# Side-chain swaps in a nanobody designed against a polyketide cyclase / dehydrase protein

The target is a protein annotated as polyketide cyclase / dehydrase and lipid transport, and the sequence used may be one domain of it. The binder is a 123-residue nanobody. All structures and effects described here come from computation, not experiment.

Target sequence: MIDDDVSDGPVVRLGKPGAGPGPARLSLSGPTQPYEDEPTLDFLVRADGPWGSVETSVRTWNGDGLDAFFASLAEDFRGWAGARTWHSLSYDLTLSAEHHPGGHVHLTWGIHDRAPSEEWHFEVTTVHAAGEDMRSLAGEIRTFLTSVAD

Starting binder: QVQLVESGGGLVQAGGSLRLSCAASGAIDILEAMTWFRQAPGKEREFVAAVILAYDYPTYLPSVKGRFTISRDNAKNTVYLQMSSLKPEDTAVYYCGGFDPRDDHWRRDFRYWGQGTQVTVSS

The target site centres on a strand carrying R59, T60 and W61. Around it lie an acidic loop (Y35, D37, E38, P39), a loop containing N62, D64 and G65, and a stretch running from W86 and H87 to L89 and Y91.

Numbering is sequential along each chain and follows no antibody scheme. Every swap is in the binder. Each candidate is built on and compared with the working design, the best so far, which changes only where stated.

## 1. W106S and R108G

In CDR3, W106 rests against target R59, T60, W61 and L89, while R108 forms a salt bridge with target D37. The double variant is predicted to bind more tightly than the starting binder and becomes the working design.

S106 hydrogen-bonds to target R59 and touches Y35, while G108 has no lasting contact. Binder F47 and T59 now reach target W61. Smaller side chains may let the binder settle differently, but neither swap can be credited alone.

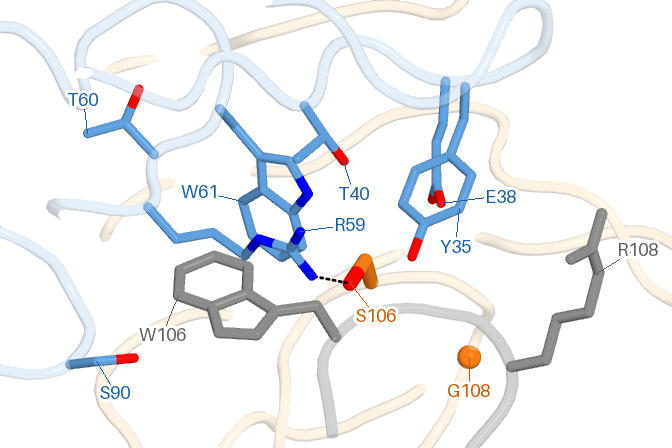
W106S and R108G near target Y35, R59 and W61, with old side chains in gray, new ones in orange and target residues in blue. These views use one predicted model apiece and draw its polar contacts as dashes; a bond that most other predictions lack is treated as absent in the text.

## 2. D104N and F110Y

Binder D104 forms a salt bridge with target R59, and F110 lies against target W61. In a word, the prediction is worse, and by a wide margin.

Neither new residue holds a contact. Asparagine lacks the charge to pair with arginine, and tyrosine adds a hydroxyl at a nonpolar contact, so either could be responsible.

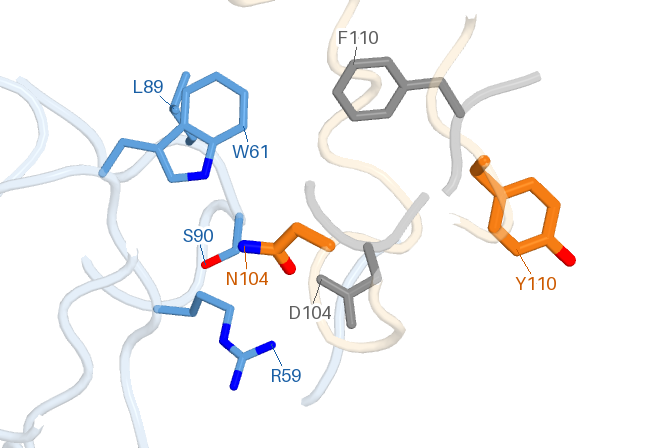
D104N and F110Y beside target R59, W61 and L89.

## 3. A33L

A33 in CDR1 touches target W61 and L89. Once leucine is in its place, predicted affinity is much lower.

L33 keeps both partners, but binder E32, T59 and F99 lose their packing against target Y91, W61 and L89, respectively. The larger side chain probably props apart surfaces that fit closely around alanine.

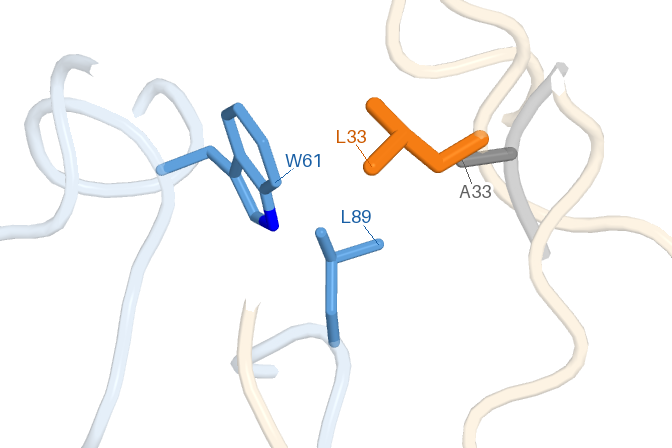
A33L next to target W61 and L89.

## 4. H105S

Binder H105 leans on target R59, W61 and L89. In the model, H105S appears to impair binding severely.

Serine makes no stable contact, and the neighbouring salt bridge from binder D104 to target R59 disappears. The histidine ring may fill space and steady this part of CDR3 in a way serine cannot.

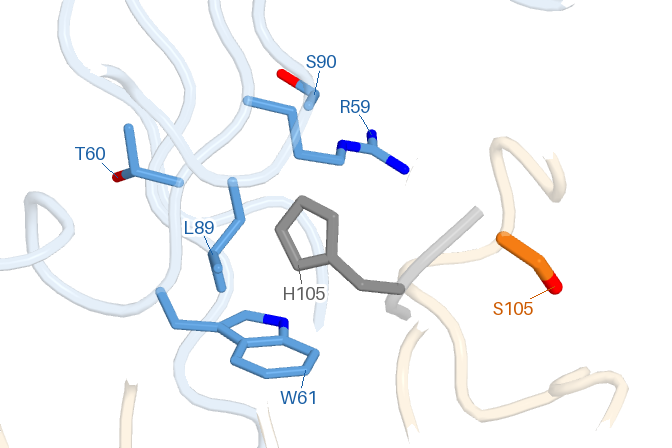
H105S near target R59, T60, W61 and L89.

## 5. E32D and R107K

Binder E32 hydrogen-bonds to target H87 and Y91. Binder R107 touches target Y35 and forms salt bridges with D37 and E38. Judged against the working design, this candidate's predicted hold is far looser.

D32 only grazes its surroundings, and K107 touches target E38 without either salt bridge. Both swaps preserve charge, which suggests that reach and hydrogen-bond geometry matter at one or both positions.

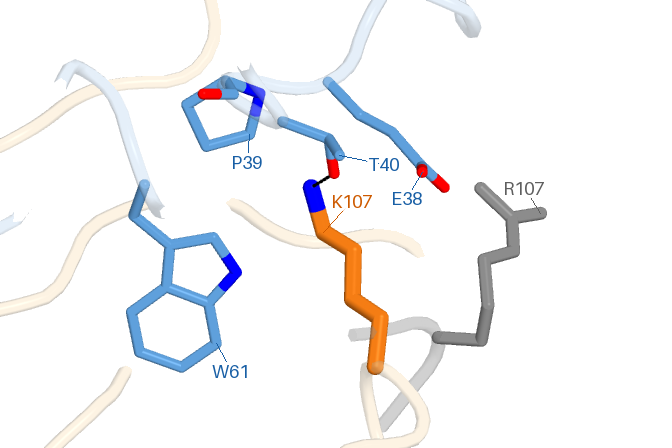
R107K near target E38, P39 and W61, with the old binder laid onto the new pose.

## 6. Y55H

Y55 in CDR2 rests on target W86 and hydrogen-bonds to H87. The Y55H variant is predicted to bind less tightly than the working design.

Histidine keeps contact with both residues. Elsewhere, binder E32 loses its hold on target Y91, and binder E44 approaches the like-charged target D37. The cost may come from a shifted pose more than from the local contacts.

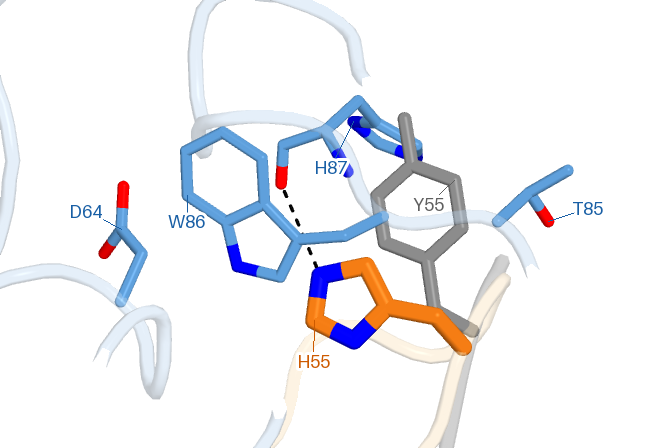
Y55H near target W86 and H87, with the old binder laid onto the new pose.

## 7. E32L and A50Y

Binder E32 bonds to target H87 and Y91, while A50 in CDR2 sits against target W61. The computed result is much worse.

No reliable binding arrangement emerges, so new contacts cannot be assigned. Leucine cannot reproduce the glutamate's hydrogen bonds, and tyrosine may be too large for the space beside W61.

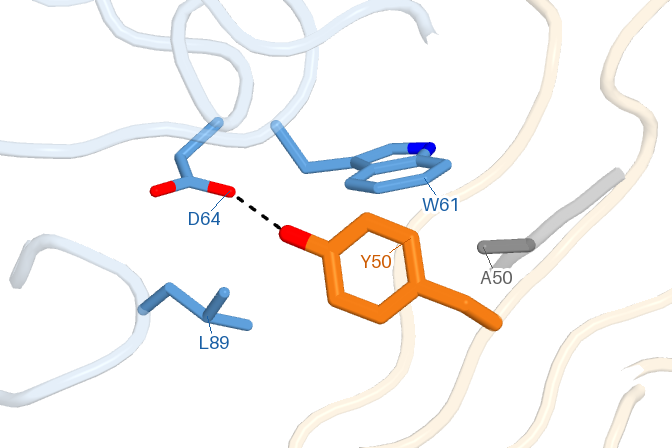
A50Y with target W61, D64 and L89.

## 8. A33W and Y57N

Binder A33 touches target W61 and L89, and Y57 covers target D64, G65 and A68. With both swaps in the sequence, expected affinity falls sharply.

The model cannot place this binder with confidence. Crowding at position 33 would agree with the A33L result, although losing the ring at 57 could also contribute.

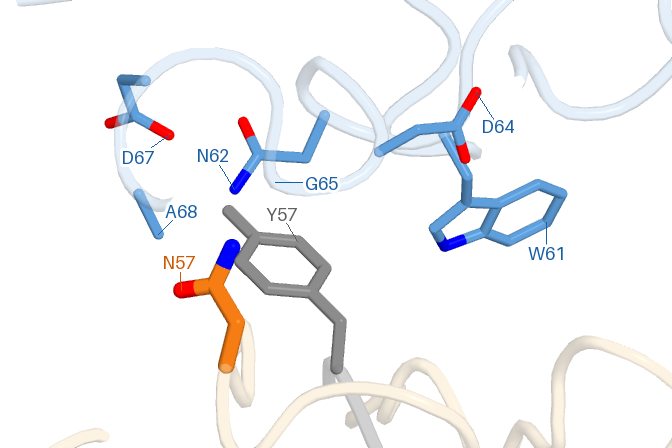
Y57N near target N62, D64, G65 and A68.

## 9. Y55N

Binder Y55 again starts out against target W86, hydrogen-bonded to H87. Y55N appears to improve modelled binding and is carried into the working design.

N55 has no persistent target contact, so the contacts do not explain the gain. Since histidine kept similar contacts and fared worse, a ring reaching W86 and H87 seems dispensable here.

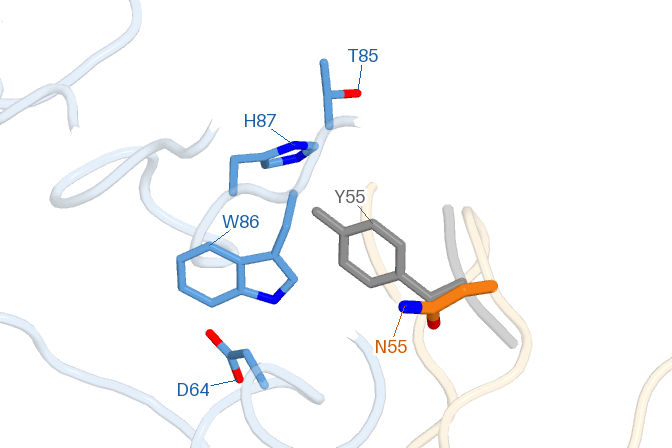
Y55N near target D64, W86 and H87.

## 10. H105Y

Binder H105 now lies along target R59, T60 and W61, with hydrogen bonds to R59 and W61. Compared with the working design, the variant's predicted grip is looser.

Tyrosine touches the same residues and adds target L89, but the hydrogen bonds go, as does the salt bridge from binder R107 to target E38. With serine also unfavourable, histidine's particular size and polarity seem to suit this arrangement.

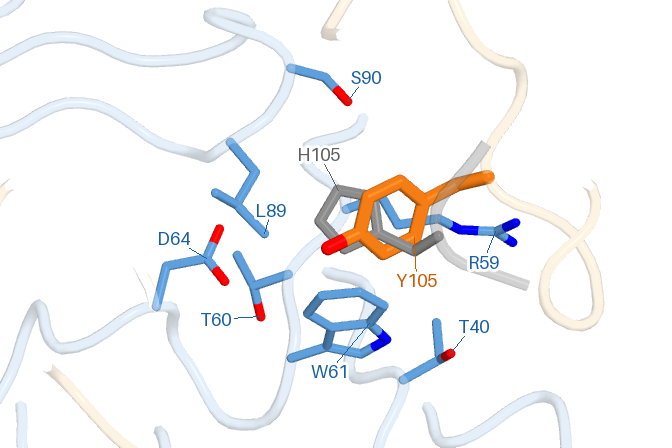
H105Y against target R59, T60, W61 and L89.

## 11. I28T and S106W

I28 in CDR1 has no regular target contact, while S106 touches target Y35 and hydrogen-bonds to T40 and R59. This variant is predicted to bind more tightly and becomes the working design.

T28 also stays clear of the target. The restored W106 spreads across target T40, R59, W61 and L89, while binder H105 withdraws from R59 and W61. Binder N55 and T59 gain hydrogen bonds to the backbone of target D64 and W61, respectively. The broad tryptophan ring is a plausible contributor, though the swaps are not separated. Its return also suggests that removing it need not have caused the gain in candidate 1.

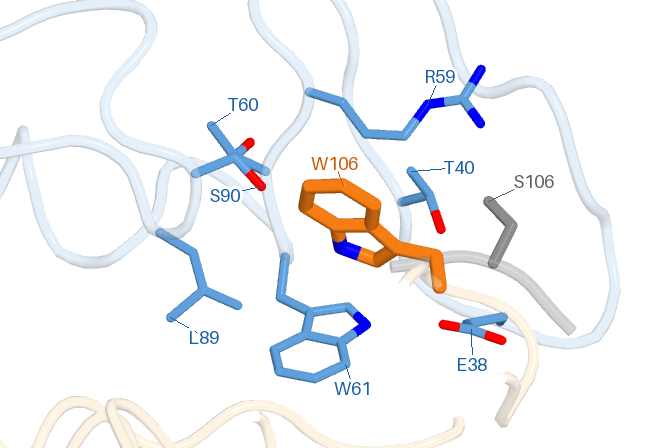
S106W among target T40, R59, W61 and L89.

## 12. I52N and R107I

I52 in CDR2 touches target D64, and R107 pairs with target D37 and E38. In a word, the predicted outcome is worse.

N52 contacts target L89 instead. I107 lies against target E38, P39, T40 and W61 but cannot form salt bridges. The added packing may not repay the lost charge pairing, although I52N could share the cost.

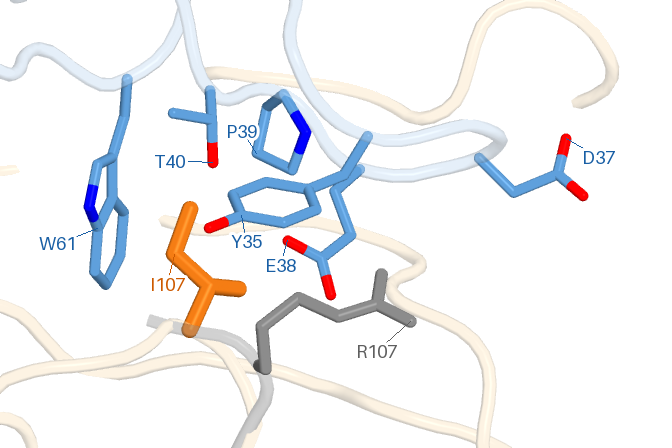
R107I near target D37, E38, P39, T40 and W61.

## 13. T59S and R102Y

Binder T59 touches target P39, W61 and N62 and bonds to the W61 backbone, while R102 meets target P116. With these swaps in place, predicted affinity is essentially unchanged, and they are not kept.

Serine retains the hydrogen bond without the packing, and tyrosine still reaches P116. The hydroxyl may be what matters at 59, and charge seems unnecessary at 102, unless opposing effects cancel.

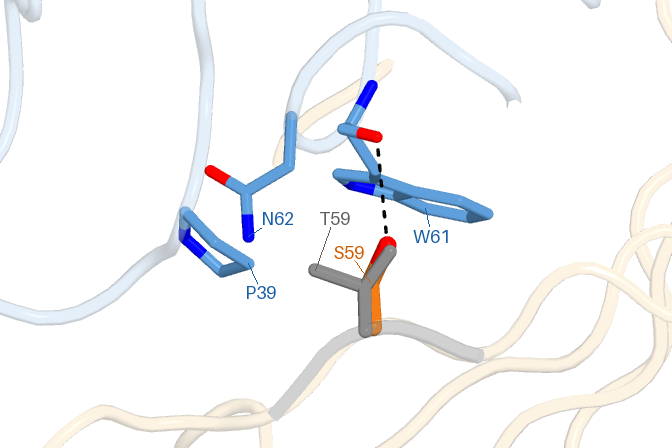
T59S beside target P39, W61 and N62.

## 14. R107Y

Binder R107 contacts target Y35 and bridges the acidic pair D37 and E38. R107Y appears to weaken computed binding greatly.

Tyrosine hydrogen-bonds to target Y35 and touches E38, but both salt bridges vanish, and binder F47 loses target E38 and W61. This single swap is the clearest evidence that the acidic loop favours arginine here.

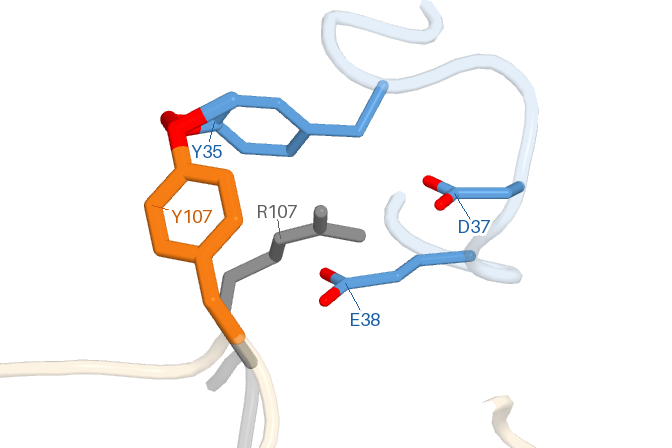
R107Y facing target Y35, D37 and E38.

## 15. F110Q

F110 in CDR3 rests against target W61. Judged against the working design, the variant's modelled hold is far looser.

Glutamine only brushes the tryptophan, and contacts gained by other binder residues do not compensate. W61 probably needs a nonpolar ring here, consistent with the poor result when F110Y accompanied D104N.

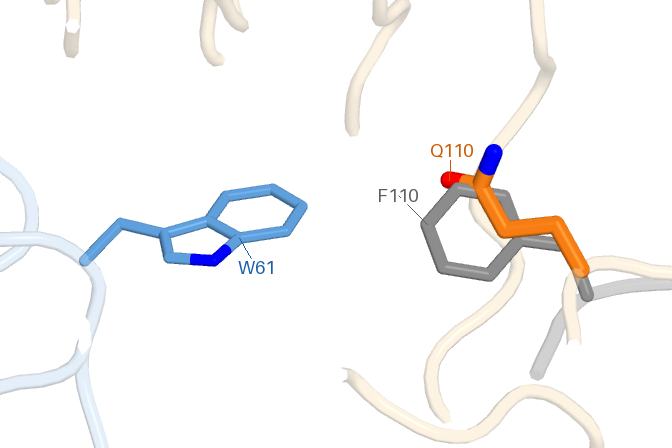
F110Q next to target W61.

## 16. P101E and R102H

Binder P101 sits against target Y91, and R102 against target P116. The double variant is predicted to bind less tightly than the working design.

Both replacements make only marginal contact. Proline may offer a nonpolar face to Y91 while stiffening CDR3, but its loss cannot be separated from the shorter reach of H102.

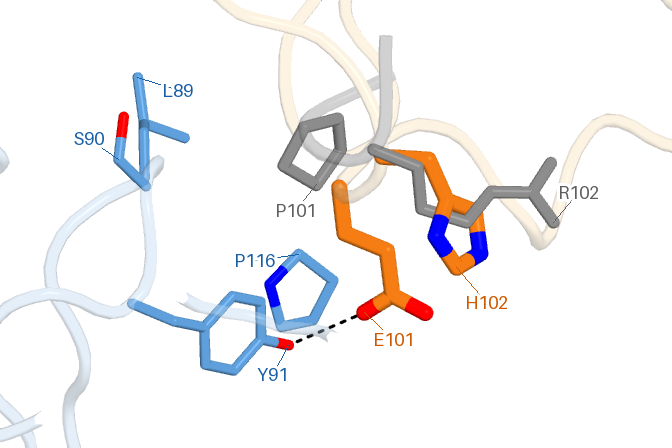
P101E and R102H near target Y91 and P116.

## 17. Y57L and R107K

Binder Y57 covers target D64 and G65 and hydrogen-bonds to the N62 backbone, while R107 pairs with target D37 and E38. The prediction is much worse.

Leucine loses the hydrogen bond and scarcely reaches the loop. Lysine keeps contact with target Y35 and a backbone hydrogen bond to E38, but again forms neither salt bridge. Arginine's broad guanidinium group probably suits the two acids better, though either swap could account for the drop.

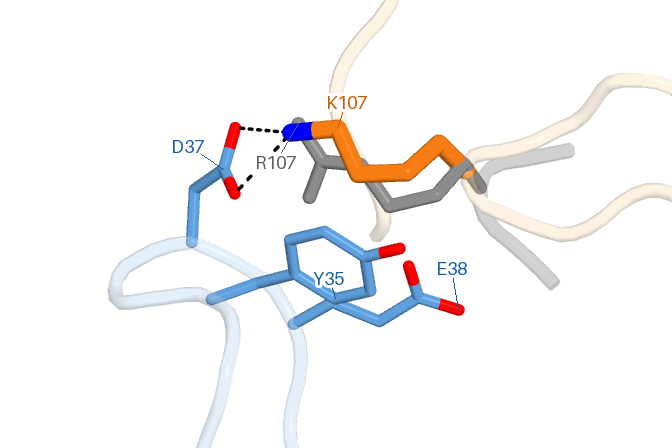
R107K near target Y35, D37 and E38.

## 18. A50D and P101V

Binder A50 touches target W61, and P101 touches target Y91. Once both swaps are present, expected affinity is far lower.

The modelled complex is too uncertain to interpret. Burying a charge against W61 would be costly, and valine lacks proline's backbone constraint, so both are plausible causes.

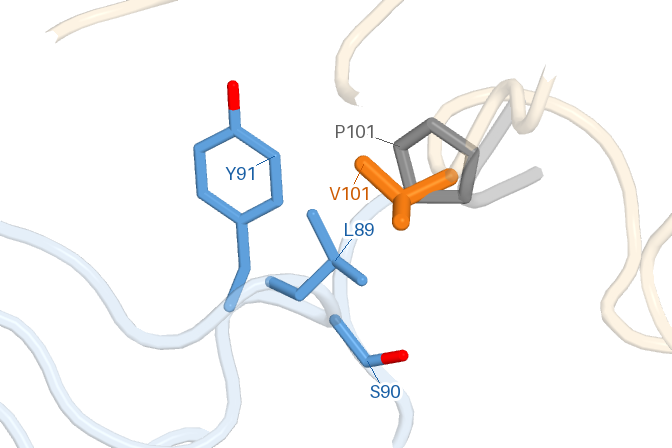
P101V near target L89, S90 and Y91, with the variant laid onto the earlier design's pose.

## The final design and what the target favours

Candidate 11 is the best overall. It differs from the start by I28T, Y55N and R108G, with position 106 back to tryptophan. It is predicted to bind far better than the starting binder, and its interface is modelled with confidence.

Final binder: QVQLVESGGGLVQAGGSLRLSCAASGATDILEAMTWFRQAPGKEREFVAAVILANDYPTYLPSVKGRFTISRDNAKNTVYLQMSSLKPEDTAVYYCGGFDPRDDHWRGDFRYWGQGTQVTVSS

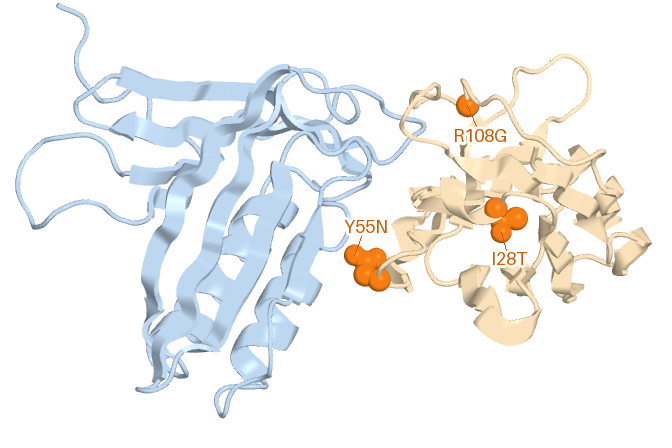
The whole final complex, with the target in pale blue, the binder in pale orange and side chains that differ from the start as orange spheres.

The predictions favour enclosing target W61 with binder rings at F47, W106 and F110 and compact side chains at T35, A50 and T59. Position 33 does best kept small. At the acidic loop they favour arginine at binder 107, whereas the starting salt bridge from 108 can be given up.

Around the edges, they favour keeping binder E32 for target H87 and Y91, P101 for Y91, and Y57 for the N62 to G65 loop, although these positions were changed only in pairs. Asparagine is preferred at 55, and histidine outperformed both alternatives at 105 while position 106 was serine. Positions 59 and 102 appear to allow some variation.

The changes to avoid, on these predictions, are bulk at 33, polar replacements at 110, loss of arginine at 107 and, less certainly, bulk or charge at 50. Extra contacts alone are a poor guide, since several candidates gain them and are still predicted to bind more weakly.